The site on this target, a DUF4314 domain-containing protein from the Vibrio harveyi group, posed a mixed chemical problem. Its helices offered greasy side chains beside a lysine, while its strands and loops offered acids, amides and backbone groups. An antibody Fv had to cover the oily parts without burying polar atoms unpaired.

Target sequence: MKIEGMPSQFKVNMVKNSFPEGTRIEMLSMQNDPDPIPTGTKGTVKSVDDMGTLLMSWDNGRTLGVCVLEGDEVKII

Starting Fv: VH: EVQLQQSGPELVQPGASVKISCKTSGYNFTSYKLHWVKQSHGKSLEWIGGILPSNGQTSYKQSFKDKATLTVDKSSSTAYMELNSLTSEDSAVYYCATNLHGYWGQGTLVTVSA VL: DILLTQSPAILSVSPGERVSFSCRASQSVLLFMHWFQQRINGSPRLLIEYIMFSASGIPSRFSGSGSGTDFTLTINSVESEDIADYYCQQSLYGRYTFGSGTKLEIK

Modelled complex:
Amino acid sequence: MKIEGMPSQFKVNMVKNSFPEGTRIEMLSMQNDPDPIPTGTKGTVKSVDDMGTLLMSWDNGRTLGVCVLEGDEVKII
Amino acid sequence: EVQLQQSGPELVQPGASVKISCKTSGYNFTSYKLHWVKQSHGKSLEWIGGILPSNGQTSYKQSFKDKATLTVDKSSSTAYMELNSLTSEDSAVYYCATNLHGYWGQGTLVTVSA
Amino acid sequence: DILLTQSPAILSVSPGERVSFSCRASQSVLLFMHWFQQRINGSPRLLIEYIMFSASGIPSRFSGSGSGTDFTLTINSVESEDIADYYCQQSLYGRYTFGSGTKLEIK
């Protein structure tokens, strides 16, 4: 029998609460991506999806998402 | 099963350098940042820095920027930390850990003789 | 750097008692607060990640709570195997810090 801890949806909701739509962020470190968003790039959080990914509108025109639960590091500005 | 196996204890003289290894297995080495932590005098845990194995990008606590050098060898899934110019204040147990959420090595005792 | 202040430095309790460990951050760490146990001669062991989520294999007697700057680790019924040092650790913005630790003693 699998022991149920806190559901992953609840952890995703904590990400949503920390990064609400409109939050301005700066990229610090994006891991394991062949074309990462460069450190220092600024953008706006559009939403957080069901996997906890920050869906982004970056100021350079890109939209690549941020996975804060997988080690991507950003700064709220 | 995730394992982080560190190299054995080191007894070194002041002014020397030491290189500690952390061999990983049981997970995708490039998926997670690997961190190094110093524990001196029994109680304090102090973050030294981290390295992203996929591209070698490092970050350091400011006080360790001139003390520690982090590297990886992706082909062997092994991380390294080199400590230079050792003094008695560098005597400690040093841990490697996957990102903060999971797995720690057994620790490597470094003793710098007085 | 974000300072994590743990209090008290030592907790001394009887088996079966409820105990709480306090960690206060010098600024908000959002959800990026975690708790570790370290038994004598052992490596740190992750207990709680992201404020309140138990790591795999952690007994249900361990729980976490808090928000922003004030965080609590709780053991609802202390067992003798819980004798250890307990650390909070923040991971906000890629620059990590640990609290100074709280030692748990069993009377």

Residues were numbered sequentially along each chain, rather than by an antibody convention; those not marked heavy or light belong to the target. Every structure and outcome here was a computed prediction, untested by experiment. Each mutant was built on, and compared with, the best design so far, the incumbent.

## Light F32Y and G94L

Light Phe32 rested against Phe19 and Val68, while light Gly94 only grazed Glu73. Mutating both was predicted to impair binding severely, and the starting design remained the incumbent. The mutant could not be placed reliably on the target, leaving no contacts to interpret. A hydroxyl in a greasy spot or a bulky replacement for glycine could have been responsible.

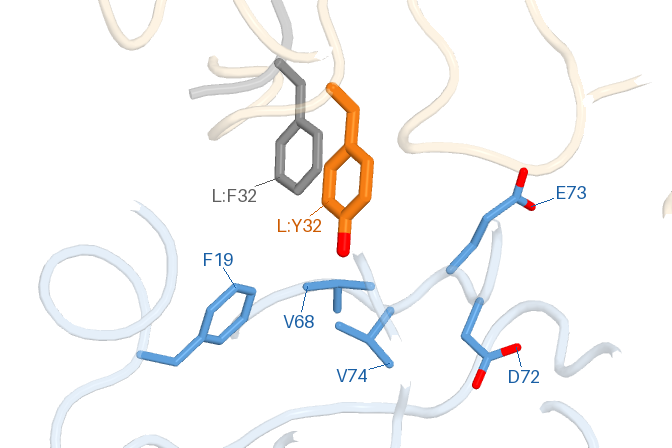
Light F32Y, with the old side chain gray, the new one orange, and target residues including Phe19 and Val68 blue. Here and below, any dashes link polar atoms that lie close in one sampled model; the text goes by what most predictions agree on, which may be fewer bonds.

## Heavy S31N and L52D, light Y93F

Heavy Ser31 brushed Gln31 and Asn32, and heavy Leu52 leaned on Gln31. Light Tyr93 lay against Leu28, Val74 and Lys75 and hydrogen-bonded to the Ile76 backbone. Together, the mutations were predicted to impair binding and were dropped. Heavy Asn31 reached Asn32, but heavy Asp52 hardly met the target, and light Phe93 lost Leu28 and the hydrogen bond. The missing hydroxyl was one plausible cause.

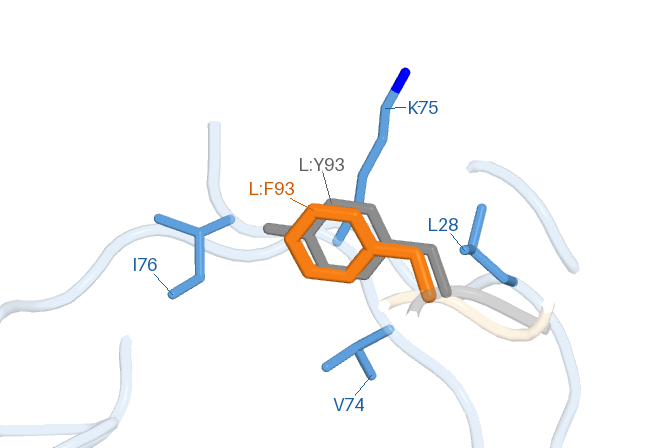
Light Y93F beside the target's Leu28, Val74, Lys75 and Ile76.

## Heavy S54K and light F53Y

Heavy Ser54 had no lasting contact, whereas light Phe53 sat among Met6, Phe10, Lys11 and Met14. The prediction was impaired binding, so the incumbent stayed. Heavy Lys54 hydrogen-bonded to the Asp33 backbone, but light Tyr53 kept only Lys11. A hydroxyl may have suited this oily patch poorly, though the pair could not establish that.

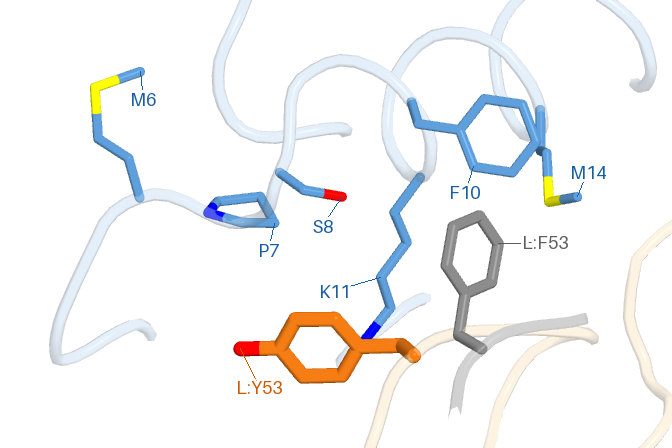
Light F53Y near the target's Met6, Phe10, Lys11 and Met14.

## Light F53I

The same ring, spanning Met6, Phe10, Lys11 and Met14, was next replaced alone. Predicted binding was essentially unchanged, and the mutation was not kept. Light Ile53 retained Lys11 and Met14, although the salt bridge from light Glu49 to Lys11 disappeared. Apparently a smaller hydrophobic side chain could serve here.

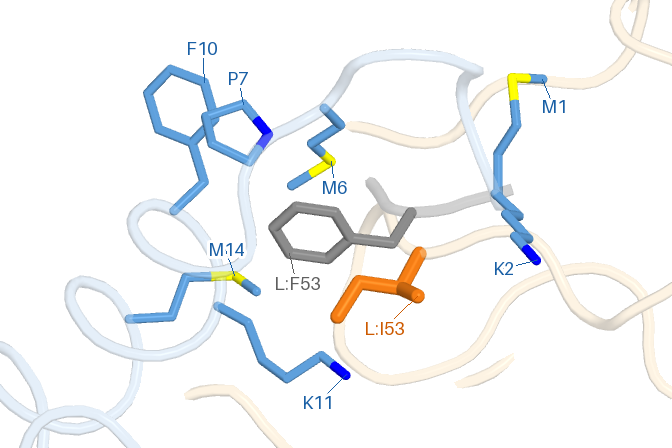
Light F53I with the target's Phe10, Lys11, Met14 and their neighbors.

## Light Y93V

This mutation removed both the ring that covered Leu28, Val74 and Lys75 and the hydroxyl available to Ile76. It was predicted to impair binding and was discarded. Light Val93 only skimmed the strands, probably being too short to pack well, and its side chain could offer no hydrogen bond.

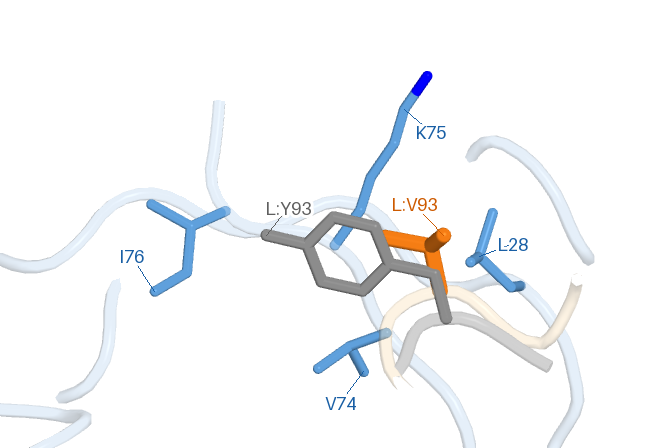
Light Y93V facing the target's Leu28, Val74, Lys75 and Ile76.

## Heavy G102R and light Y93N

Heavy Gly102 made no consistent contact; light Tyr93 still held Leu28, Val74, Lys75 and the Ile76 backbone. This mutant was predicted to improve binding and became the incumbent. Light Asn93 preserved the Lys75 contact and the hydrogen bond that phenylalanine and valine had lost, suggesting that a polar group could stand in for the ring. Heavy Arg102 just reached Leu69, heavy Leu100 gained Gly71, and light Phe32 let go of Val68. Neither mutation could be credited alone.

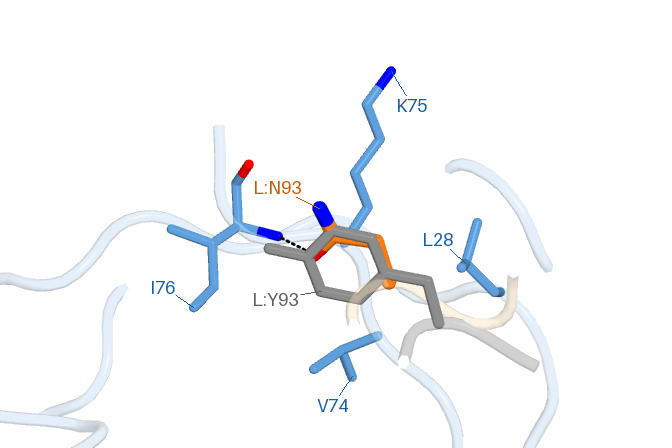
Light Y93N alongside the target's Leu28, Val74, Lys75 and Ile76.

## Light F32I

In the new incumbent, light Phe32 lay against Phe19. Isoleucine there was predicted to impair binding sharply and was rejected. Light Ile32 made no sustained contact with the target. Hydrophobicity alone seemed insufficient: the reach and flat face of phenylalanine probably mattered, and the earlier tyrosine-containing mutant had also fared badly.

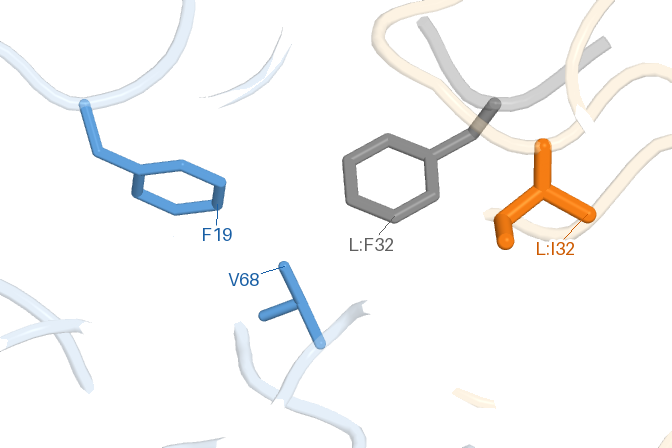
Light F32I opposite the target's Phe19 and Val68.

## Heavy N99I

Heavy Asn99, in CDR-H3, had no regular partner on the target. Its replacement left predicted binding about the same, and the incumbent stood. Heavy Ile99 found no partner either, although neighboring heavy Leu100 picked up Glu70. The added hydrophobic surface presumably had nothing to cover.

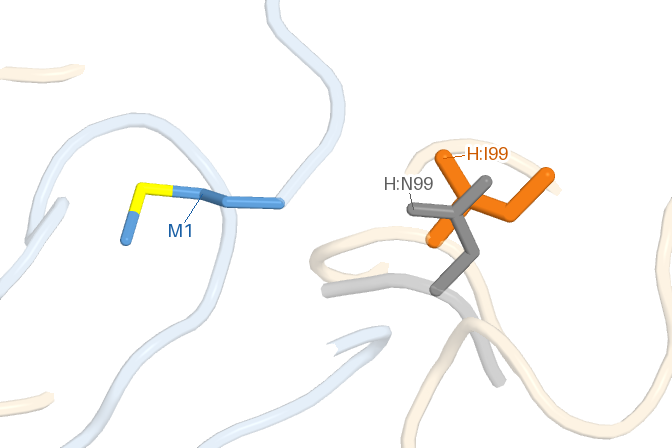
Heavy N99I shown with the target's Met1.

## Heavy Y32F

Heavy Tyr32 hydrogen-bonded to Asn32. Removing its hydroxyl was predicted neither to improve nor to impair binding appreciably, and the mutant was set aside. Heavy Phe32 merely brushed Gln31 and Glu70. The lost bond was probably worth little, as is common when water can substitute.

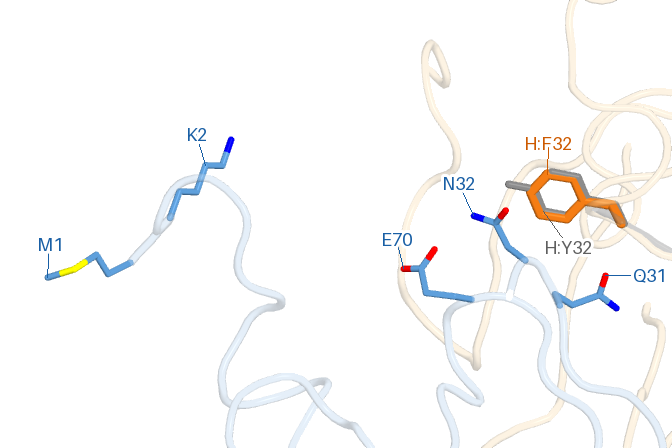
Heavy Y32F near the target's Gln31, Asn32 and Glu70.

## Heavy Q57R, light L31V and N93S

Heavy Gln57 hydrogen-bonded to Thr39 and the Leu28 backbone, light Leu31 covered Met14 and Val15, and light Asn93 engaged Lys75 and the Ile76 backbone. Binding was predicted to be greatly impaired, so none of the mutations survived. No dependable pose emerged. Lengthening one side chain and shortening the others may have disturbed several anchors at once, but the blame could not be divided.

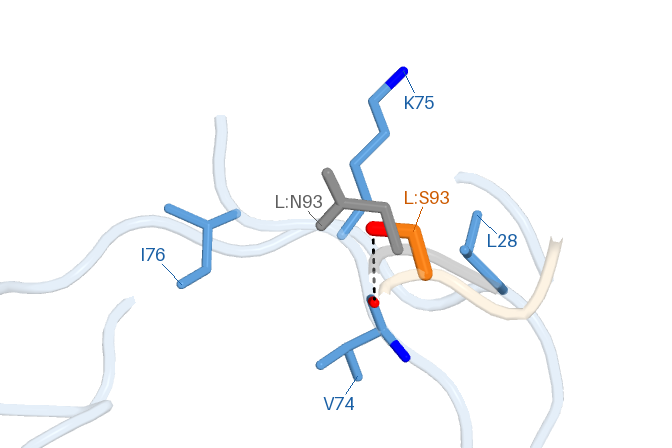
Light N93S with the target's Leu28, Val74, Lys75 and Ile76.

## Heavy S31M and light G94N

Heavy Ser31 now hydrogen-bonded to Asn32, and light Gly94 lightly touched Leu28, Glu73 and Val74. The pair made little difference to predicted binding and was not adopted. Heavy Met31 settled against Asn32, and light Asn94 against Leu28 and Glu73. Heavy Tyr32 gained a hydrogen bond to Glu70, while light Asn93 lost its bond to Ile76, so gains and losses may have cancelled.

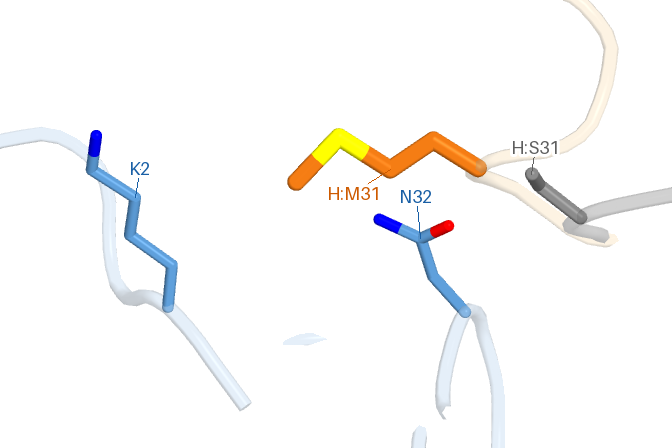
Heavy S31M next to the target's Lys2 and Asn32.

## Heavy L100Q

Heavy Leu100 rested on Gly71, in a loop containing Glu70. Glutamine was predicted to improve binding, and this mutant took over as the incumbent. Heavy Gln100 touched the same glycine, so the contacts did not explain the gain. An amide may simply have suited these acidic, backbone-rich surroundings better than a hydrocarbon.

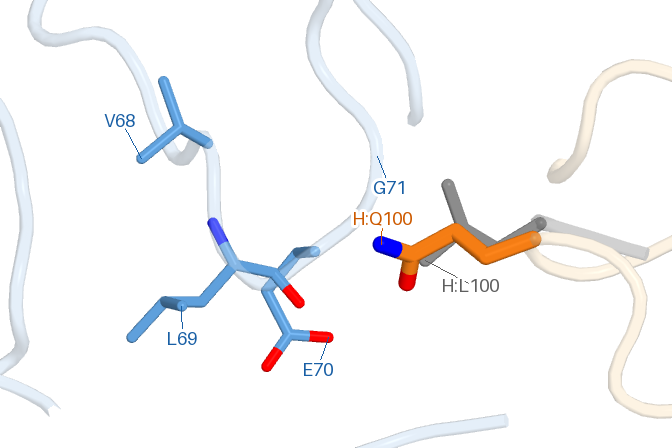
Heavy L100Q beside the target loop from Val68 to Gly71.

## Heavy Y32I

By this point heavy Tyr32 only grazed Gln31 and Asn32. With isoleucine, predicted binding held about level, and the incumbent was retained. Heavy Ile32 met Asn32, and heavy Asn99 acquired contact with Gln31 and a hydrogen bond to the Gly71 backbone. As with phenylalanine, the position seemed to contribute little.

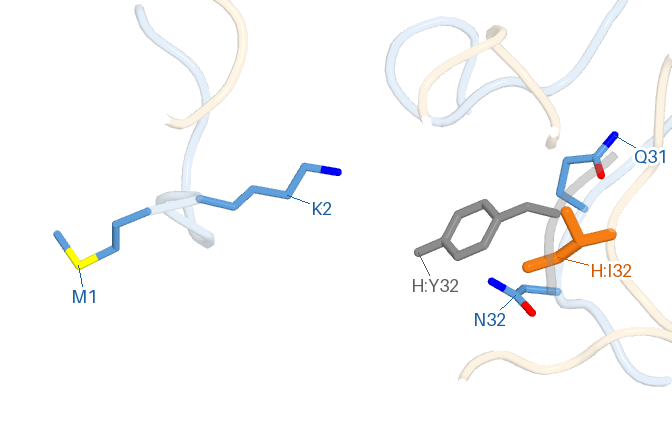
Heavy Y32I close to the target's Gln31 and Asn32.

## Light G94H

Light Gly94 lay at the fringe of Leu28, Glu73 and Val74. Histidine was predicted to impair binding heavily and was not carried forward. Light His94 pressed against Leu28 and Glu73, but the hydrogen bond from light Tyr96 to Glu73 vanished, as did that from the heavy Lys33 backbone to Gln31. Crowding was a likely cause, consistent with the poor leucine-containing mutant and the tolerated one carrying the more compact asparagine.

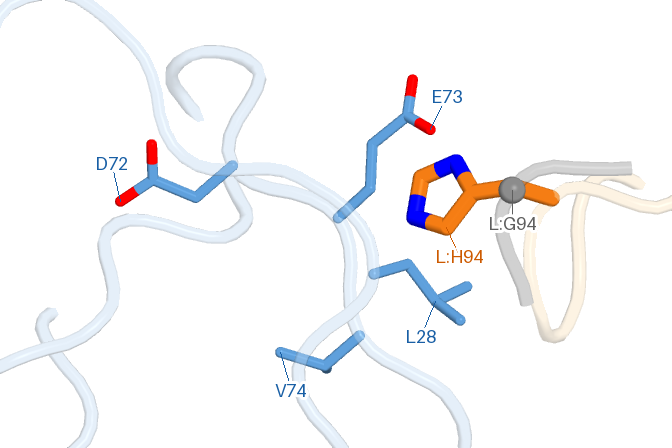
Light G94H among the target's Leu28, Asp72, Glu73 and Val74.

## Light Y50E and Y96K

Light Tyr50 lay on Leu69 and hydrogen-bonded to the Val68 backbone, while light Tyr96 hydrogen-bonded to Glu73. Exchanging both for charged residues was predicted to impair binding, and the tyrosines stayed. Light Glu50 formed a salt bridge with Lys11 and light Lys96 another with Glu73, but the Val68 bond was gone. The ion pairs perhaps failed to repay the cost of stripping water from their charges.

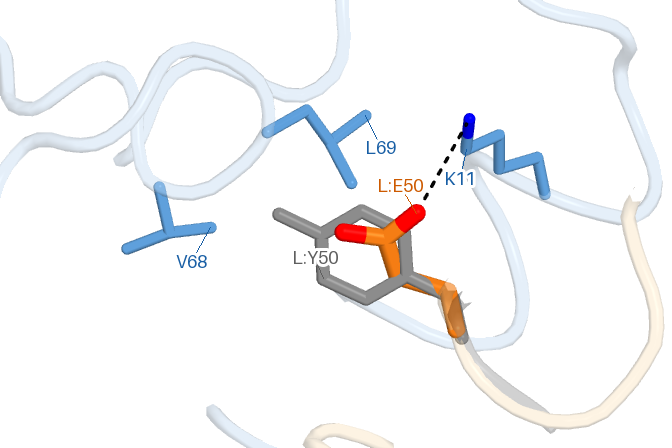
Light Y50E with the target's Lys11, Val68 and Leu69.

## Heavy N28G and S31K, light S91N

Heavy Ser31 hydrogen-bonded to Asn32; heavy Asn28 and light Ser91 had no persistent contacts. The combination was predicted to improve binding and replaced the incumbent. Heavy Gly28 remained out of contact, heavy Lys31 skimmed Gln31 and Asn32, and light Asn91 just reached Glu73, against which light Tyr96 now also packed. A closer fit around Glu73 may have helped, but such modest changes neither explained the gain nor singled out a mutation.

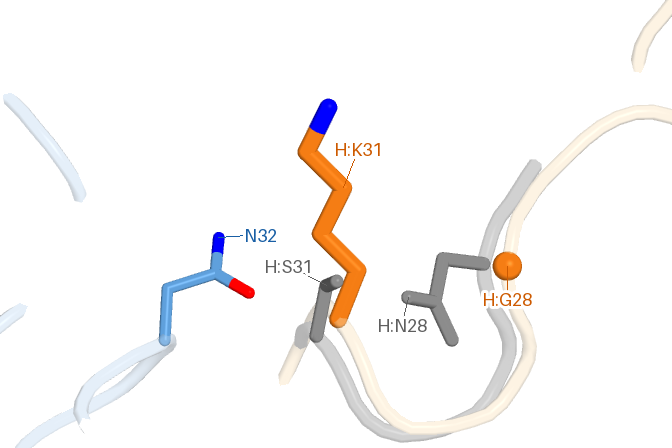
Heavy S31K and N28G near the target's Asn32.

## What the target asked of a binder

That last mutant was the best overall, with a confidently modelled interface and predicted binding far better than at the start. It carried heavy N28G, S31K, L100Q and G102R, and light S91N and Y93N.

Final Fv: VH: EVQLQQSGPELVQPGASVKISCKTSGYGFTKYKLHWVKQSHGKSLEWIGGILPSNGQTSYKQSFKDKATLTVDKSSSTAYMELNSLTSEDSAVYYCATNQHRYWGQGTLVTVSA VL: DILLTQSPAILSVSPGERVSFSCRASQSVLLFMHWFQQRINGSPRLLIEYIMFSASGIPSRFSGSGSGTDFTLTINSVESEDIADYYCQQNLNGRYTFGSGTKLEIK

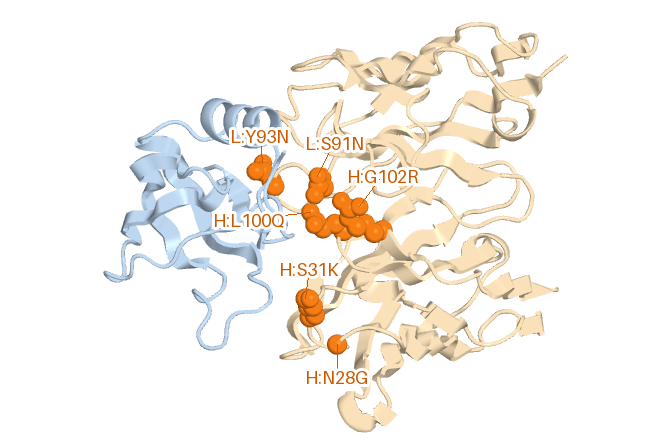
The final complex, with the target pale blue, the binder pale orange and side chains that differ from the start as orange spheres.

On the helical side, the predictions favored hydrophobic cover: light Leu31, Ile51, Met52 and Phe53 around Met14, light Leu30 on Ser18, and notably light Phe32 against Phe19. Light position 53 accepted isoleucine, whereas light position 32 appeared to need its phenylalanine.

Along the strands and loops, they favored neutral polar groups that met backbone: light Tyr50 at Val68, light Asn93 at Ile76, heavy Gln57 at Leu28, and heavy Gln100 resting on Glu70 and Gly71. Heavy Lys33 and light Tyr96 held Glu73, and light Glu49 paired with Lys11, although several of these residues were never varied alone.

The predictions argued against large side chains at light position 94 and purely nonpolar ones at light position 93. Less firmly, since the mutations came in combination, they disfavored adding hydroxyls to light Phe32 or Phe53 and trading the interface tyrosines at light positions 50 and 96 for charges.